# Fitting an antibody to a viral RNase H domain

The target is the RNase H type-1 domain of the Gag-Pol polyprotein from Jembrana disease virus.

Target sequence: IERYPTYYTDGGKKGSKAAAAYWREGKIRREVFPGTNQQAELKAVLMALQDGPAKMNIITDSRYAFEGMREEPETWGREGLWKEIGEELRRKEYVGVSWVPGHKGIGGNTEVDQEVQKALQ

Starting antibody Fv: VH: QVQLVQSGAEVKKPGASVKVSCKASGYSFKDNPMNWMRQAPGQGLEWMGWIIILIEDPTYADKFQGRVTFTLDTSISTAYMELSRLRSDDTAVYYCARPEPSGGEYFYYWGQGTLVTVSS VL: DVVMTQSPLSLPVTLGQPASISCRSSQSLDEDGGDTYLHWYLQKPGQSPQLLIYLVSNRASGVPDRFSGSGSGTDFTLKISRVEAEDVGVYYCMQESSSSSTFGQGTKLEIK

Predicted complex (target, then binder):
């Protein structure tokens, strides 16, 4: 009956430059920083959690982010992006997470991928 | 353990519709998309499309656009594929399948298949 | 759509001998800097398909090391170093593009 706000997250890397973004119904947030591909994927999730409401969904093409999101908060690391993600998750009433393939032309995933690629140019 | 259990075989006449169910167990139903394939007798596999379960967002292969509908009942972890305006060349075994959670897009888990026979 | 063409379509093999199956795509499956989404499945008689090889060359869990995959661009190969009776069935290659997935026609492997 009810569909929570859905954030498509994506991250990428070119050289030492990483970009993270989310897309939701035309709204975009992106950040560029020195980092790894995994850090970019997590930063995208974190930004979506920070900006999203108490009940929300995340769609990711990252196995790393997806698998980590399924673990219990007390198993997340005490440092870095996983710690921040865990802190945000404690403030949520519901966060749905689904993995999707990143190359299949999925609308929101395509939009956020394009923003990551633009940022890495 | 992951299981996908499909509904039983069906016999239909041309022009009718069929609805095949796929009940998932052993994992969180909304974690992954559900894919549908079919295989006509003595023929190869054909991808029909998929649905992002978490947000109930289907994508249909061009060949089936307008005739196929993917729906869900998340309360019983079940996906459905409905094919309308059946023709004799829709006779096939229909499969649901999903990717491995730690893998890519390859179909690691498959249902047992549902034979749909369309004959006049 | 990307068309996948397998050869041979029928492959009778003597037990213990090698077997090789070719899969050719109508356009390159290589993506700039990314993975090549080409997979192989085996459908044993009376069973659902099962994954053998993913991303060209990676064996799925539980698949014996006598199975190997290779290739790039438009040309891909599945090899069985020594065919066993349990290898009987139909082998399919599959590609995953941005908009669809397509399978080859299948190669039926039989013991002579």
């Amino acid at each position: 009956i009810e569909r929570y706000p859905t954030y498509y997250t994506d991250g990428g890397k070119k050289g030492s430059k990483a970009a993270a973004a989310y897309w939701r119904e035309g709204k975009i947030r992106r950040e560029v920083f020195p980092g790894t591909n995994q850090q970019a994927e997590l930063k995208a999730v974190l930004m979506a959690l920070q900006d999203g409401p108490a009940k929300m969904n995340i769609i990711t093409d990252s196995r790393y982010a997806f698998e980590g999101m399924r673990e219990e908060p007390e198993t997340w690391g005490r440092e870095g992006l996983w710690k921040e993600i865990g802190e945000e998750l404690r403030r949520k009433e519901y966060v749905g997470v689904s993995w999707v393939p990143g190359h299949k032309g999925i609308g929101g995933n395509t939009e956020v991928d394009q923003e990551v690629q633009k940022a890495l140019q | 353990q992951v299981q996908l259990v499909q509904s039983g075989a069906e016999v239909k006449k041309p022009g009718a519709s069929v609805k095949v169910s796929c009940k998932a167990s052993g994992y969180s139903f909304k974690d992954n998309p559900m894919n549908w394939m079919r295989q006509a007798p003595g023929q190869g596999l054909e991808w029909m499309g998929w649905i992002i379960i978490l947000i109930e967002d289907p994508t249909y292969a061009d060949k089936f656009q307008g005739r196929v509908t993917f729906t869900l009942d998340t309360s019983i972890s079940t996906a459905y594929m409905e094919l309308s305006r059946l023709r004799s060349d829709d006779t096939a075994v229909y499969y649901c399948a999903r990717p491995e959670p730690s893998g890519g897009e390859y179909f690691y888990y498959w249902g047992q298949g549902t034979l749909v026979t369309v004959s006049s | 759509d990307v068309v996948m063409t397998q050869s041979p379509l029928s492959l009778p093999v003597t037990l213990g001998q090698p077997a090789s199956i070719s899969c050719r795509s109508s356009q390159s499956l290589d993506e700039d800097g990314g993975d090549t989404y080409l997979h192989w499945y085996l459908q044993k008689p009376g069973q659902s398909p099962q994954l053998l090889i993913y991303l060209v060359s990676n064996r799925a869990s539980g698949v014996p090391d006598r199975f190997s995959g290779s290739g790039s661009g438009t040309d891909f190969t599945l090899k069985i170093s020594r065919v066993e009776a349990e290898d009987v069935g139909v082998y399919y290659c599959m590609q995953e593009s941005s908009s669809s997935s397509t399978f080859g026609q299948g190669t039926k492997l039989e013991i002579k």

The site spans a target helix bearing F66 and R70, a strand bearing S98 and W99, and the loop from V100 to I106. HC and LC mark the antibody's heavy and light chains, each numbered sequentially, and unmarked residues belong to the target.

Every structure and outcome here comes from computer prediction, with nothing measured in an assay. Each mutant is built from and compared with the working design, the best so far.

## The loops around the site

Problem: HC S102 only grazes R63 and E67 on the helix. What follows from S to R at position 102?

Solution: Predicted binding is about the same, so serine stays. Arginine also just brushes those residues, forming no salt bridge.

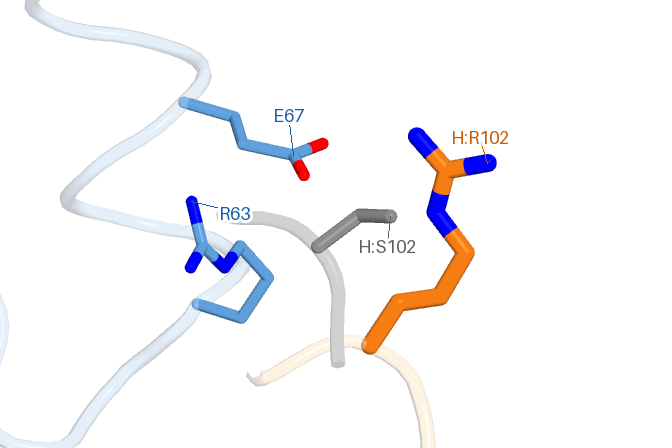
HC S to R at position 102 beside R63 and E67, with the old side chain gray, the new one orange and target residues blue. Only one of the repeated predictions is pictured each time, with dashes for its possible hydrogen bonds; only those that persist from model to model count as bonds in the text.

Problem: LC D32, in CDR-L1, has no steady target contact. Does D to S at position 32 matter?

Solution: The change is predicted to be tolerated, without benefit, and is not kept. Serine finds no steady partner either.

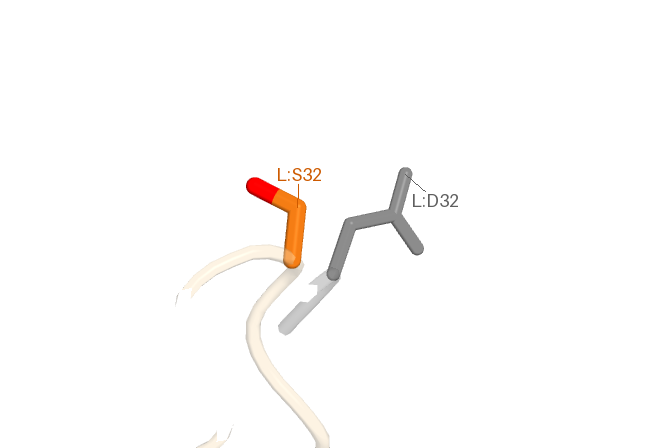
LC D to S at position 32, with the old binder overlaid on the new pose and no target residue nearby.

Problem: HC P101 lightly touches R63, F66, E67 and R70. How does P to V at position 101 fare?

Solution: The modelled interface is about as good as before, and proline remains. Valine packs against F66 and W99, but this hydrophobic contact apparently brings no net gain.

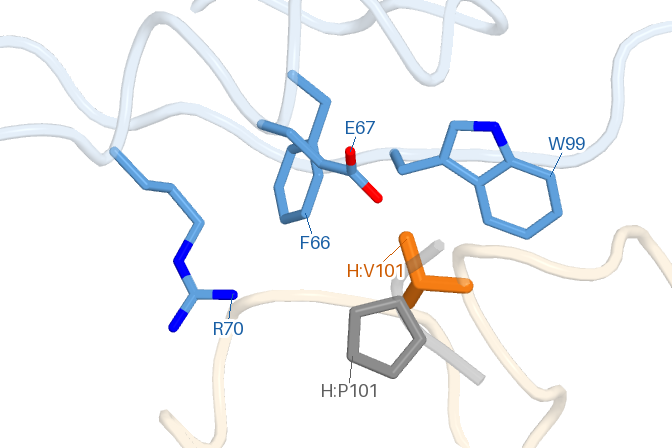
HC P to V at position 101, with target F66, E67, R70 and W99.

Problem: HC E56, in CDR-H2, lacks a stable target partner. What if its charge is reversed by E to R at position 56?

Solution: Predicted binding holds level, so the change is dropped. Arginine packs against I1 and forms a salt bridge with E2, contacts perhaps worth little on a potentially mobile chain end.

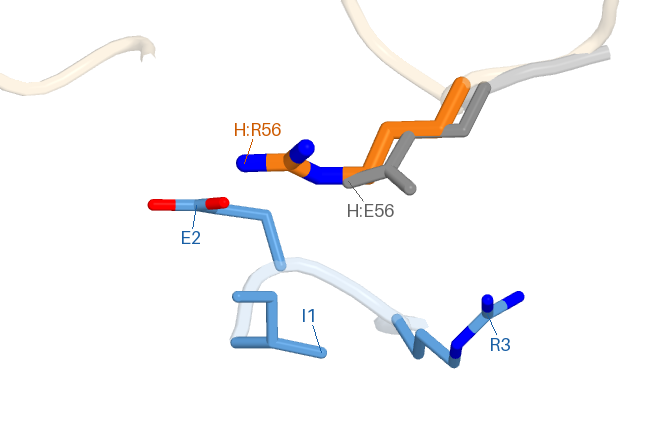
HC E to R at position 56, with target I1, E2 and R3.

## CDR-H1 and the other loops near the helix and H103

Problem: HC D31 packs against F66, forms a salt bridge with R70, and hydrogen-bonds through its backbone to S98 and W99. What does D to M at position 31 do?

Solution: This mutant is predicted to bind far worse and is discarded. Its pose is too uncertain for contacts to be read, though uncharged methionine cannot preserve the salt bridge.

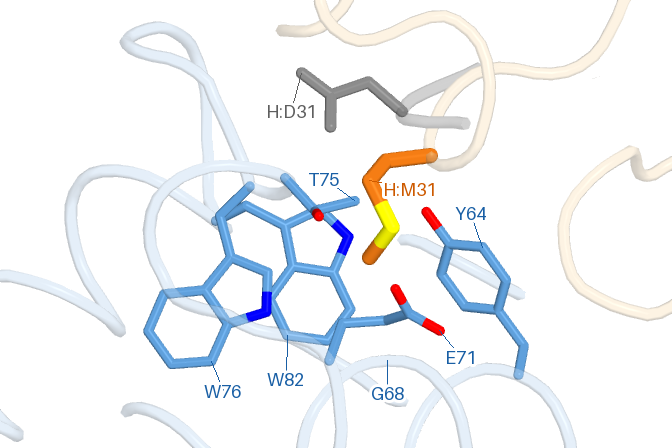
HC D to M at position 31, with the old binder overlaid on the new pose and target Y64, G68, E71, T75, W76 and W82.

Problem: Starting again from HC D31, against F66 and R70, what about D to Y at position 31?

Solution: Predicted binding is probably weaker, so aspartate stays. Tyrosine retains the backbone bonds, packs against F66 and R70, and hydrogen-bonds to R70. That neutral bond may only partly replace the charge pair.

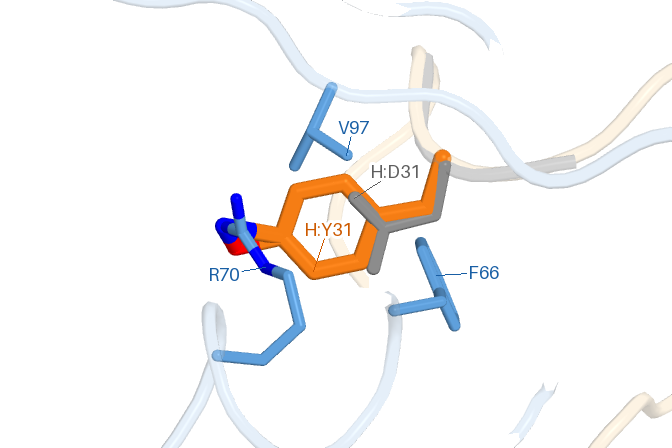
HC D to Y at position 31, with target F66, R70 and V97.

Problem: HC G103, in CDR-H3, just brushes R63. What comes of G to Q at position 103?

Solution: The modelled interface improves, and this mutant becomes the working design. Glutamine makes no steady target contact, although HC D31 now packs against R70. Replacing flexible glycine may restrain the loop, but the contacts leave the cause unclear.

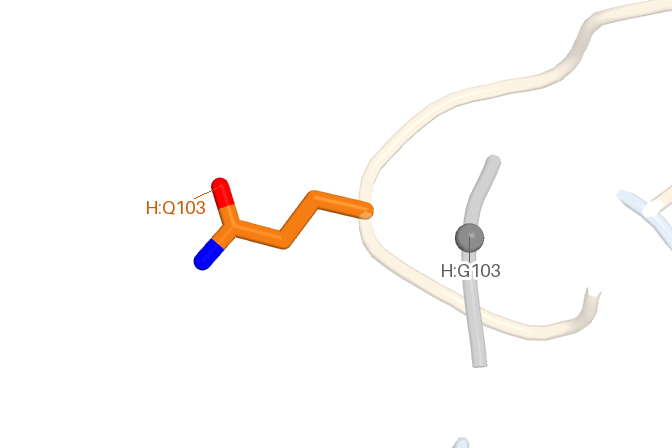
HC G to Q at position 103, with the old binder overlaid on the new pose and no target residue nearby.

Problem: LC Y37 rests against H103. How does a smaller ring do, with Y to H at position 37?

Solution: Predicted binding barely shifts, and tyrosine is retained. Histidine only skims G102 and H103, while LC E96 gains packing against K104, so the larger ring seems dispensable.

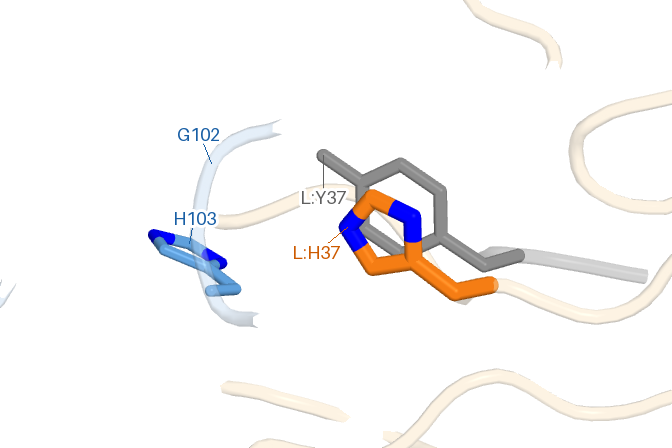
LC Y to H at position 37, with target G102 and H103.

Problem: HC D31 now packs against both F66 and R70, alongside its salt bridge and backbone bonds. What happens with D to I at position 31?

Solution: The change is predicted to be severely damaging and is rejected. Isoleucine preserves the packing and backbone bonds but loses the salt bridge. Every replacement tried here removes the negative charge, which suggests that pairing with R70 matters.

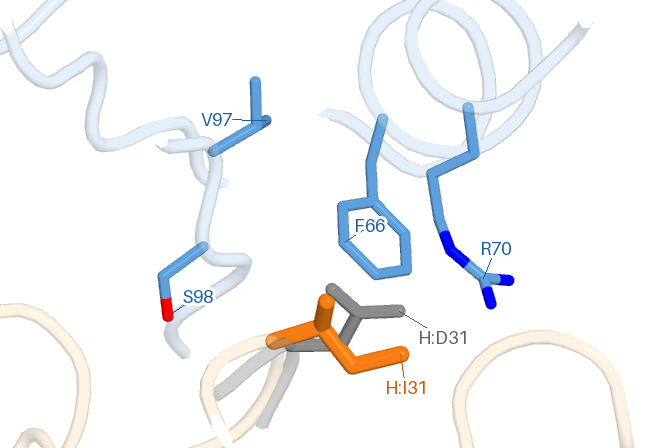
HC D to I at position 31, with target F66, R70, V97 and S98.

## The target loop at P101 and H103

Problem: HC E105 lies against P101 and H103, hydrogen-bonding to the latter. What is the effect of E to Q at position 105?

Solution: The mutant is predicted to bind about equally well, and glutamate stays. Glutamine keeps only the P101 packing, so neither the charge nor the H103 bond appears essential.

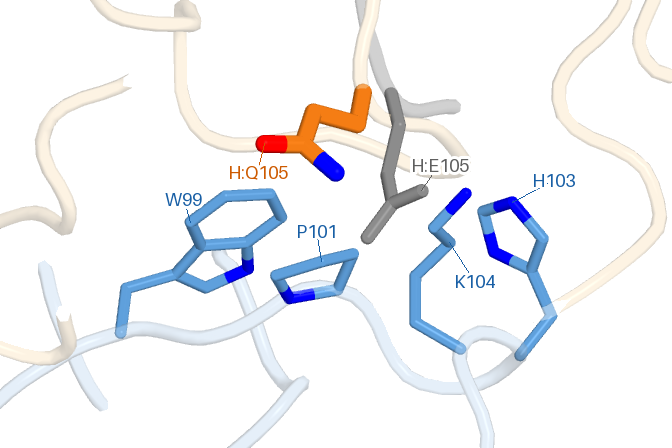
HC E to Q at position 105, with target W99, P101, H103 and K104.

Problem: With HC E105 still against P101 and H103, how does E to L at position 105 compare?

Solution: The modelled interface deteriorates, and leucine is set aside. It makes no steady target contact. Since glutamine is tolerated, this position may need polarity more than charge.

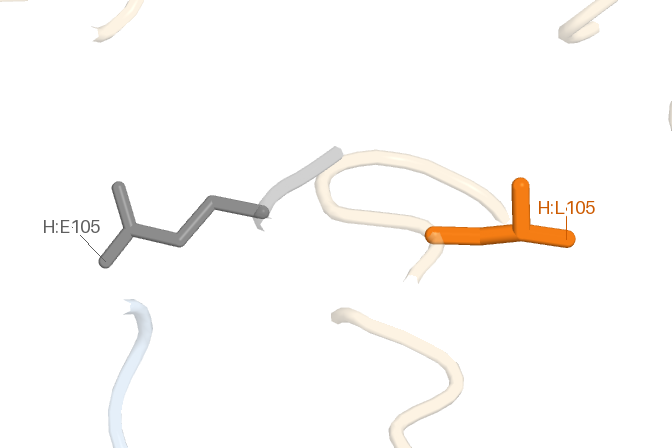
HC E to L at position 105, with the old binder overlaid on the new pose and no target residue nearby.

Problem: In the working design, LC E96 only grazes H103 and K104. What does E to Y at position 96 bring?

Solution: Predicted binding is essentially unchanged, so the change is not adopted. Tyrosine packs against P101, but LC Y37 loses its H103 packing and LC S101 its bond to K104, possibly an even trade.

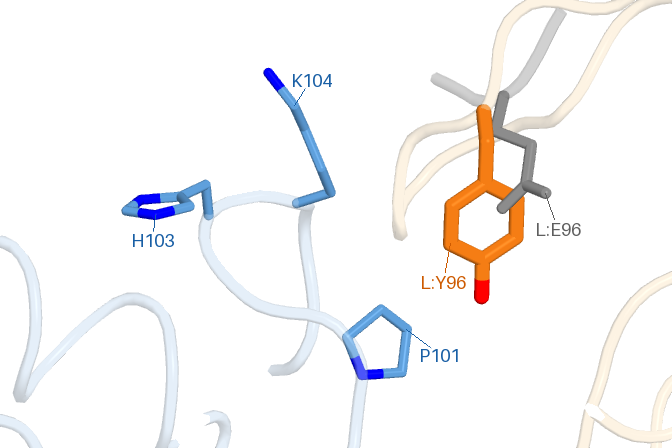
LC E to Y at position 96, with target P101, H103 and K104.

## The strand, the helix and the rim

Problem: HC N32 makes glancing contact with S98 and W99. How does N to T at position 32 turn out?

Solution: It is predicted to boost binding and joins the working design. Threonine touches the same residues just as lightly, so the contacts do not explain the gain.

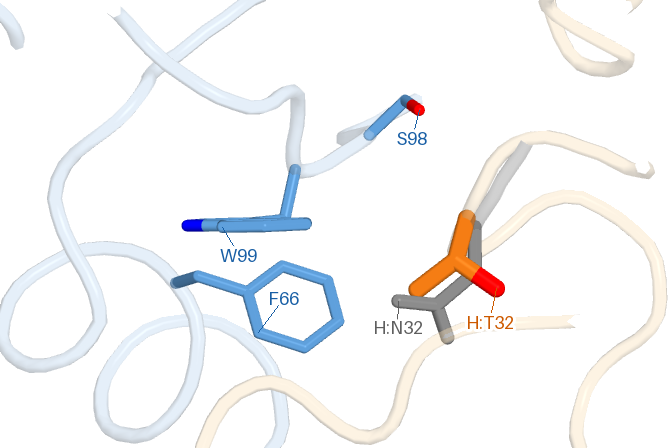
HC N to T at position 32, with target F66, S98 and W99.

Problem: HC S102 now brushes only E67. With HC Q103 and HC T32 in place, what does S to R at position 102 do?

Solution: Predicted binding is slightly stronger, and the change is carried forward. Arginine now packs against E67 and forms a salt bridge with it, while the HC I55 backbone gains a bond to R3. The intervening changes may position the loop for a pairing that was absent earlier.

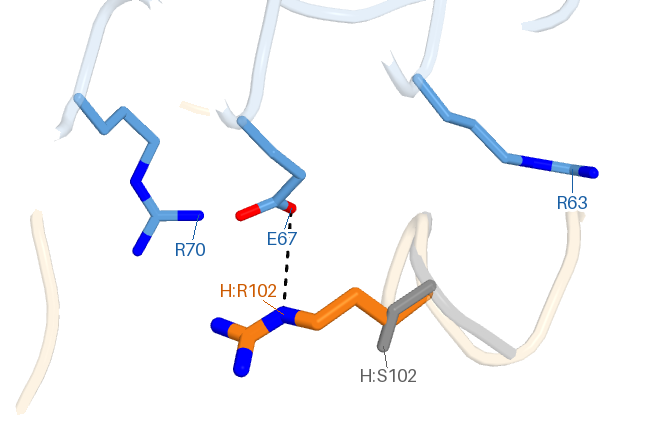
HC S to R at position 102, with target R63, E67 and R70.

Problem: LC D32 still has no steady target partner. Does D to S at position 32 matter in this setting?

Solution: The change is again predicted to be neutral and is left out. Serine makes no lasting contact, and shifts elsewhere bring no evident benefit.

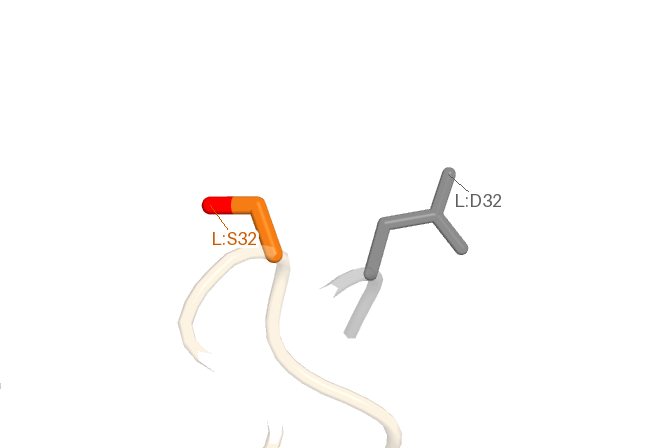
LC D to S at position 32, with no target residue close enough to draw.

## The whole interface

The best design combines three HC changes: G to Q at position 103, N to T at position 32 and S to R at position 102. It is predicted to bind far better than the start, with a confidently modelled interface.

Final sequence: VH: QVQLVQSGAEVKKPGASVKVSCKASGYSFKDTPMNWMRQAPGQGLEWMGWIIILIEDPTYADKFQGRVTFTLDTSISTAYMELSRLRSDDTAVYYCARPEPRQGEYFYYWGQGTLVTVSS VL: DVVMTQSPLSLPVTLGQPASISCRSSQSLDEDGGDTYLHWYLQKPGQSPQLLIYLVSNRASGVPDRFSGSGSGTDFTLKISRVEAEDVGVYYCMQESSSSSTFGQGTKLEIK

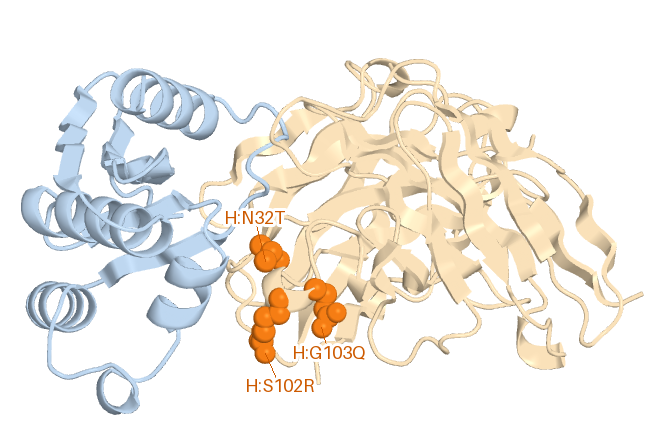
The final complex, with the target pale blue, the binder pale orange and the changed side chains as orange spheres.

The predictions favor aspartate at HC 31, pairing with R70 while its backbone bonds to S98 and W99. Hydrophobic HC W50, HC I52 and HC L54 cover the strand and following loop, HC P99 and HC P101 meet W99, and CDR-L3 serines hydrogen-bond to H103 and K104. Of these supporting residues only HC P101 is varied, so the others' importance is inferred from the structure.

The predictions also favor threonine at HC 32, glutamine at HC 103 and, alongside those, arginine at HC 102 facing E67. HC 105 suits a polar side chain, and its glutamate pairs with R63 in the final model. They argue against leucine there and against uncharged, bulkier replacements at HC 31, and they give little reward for added contacts at the target's N-terminus.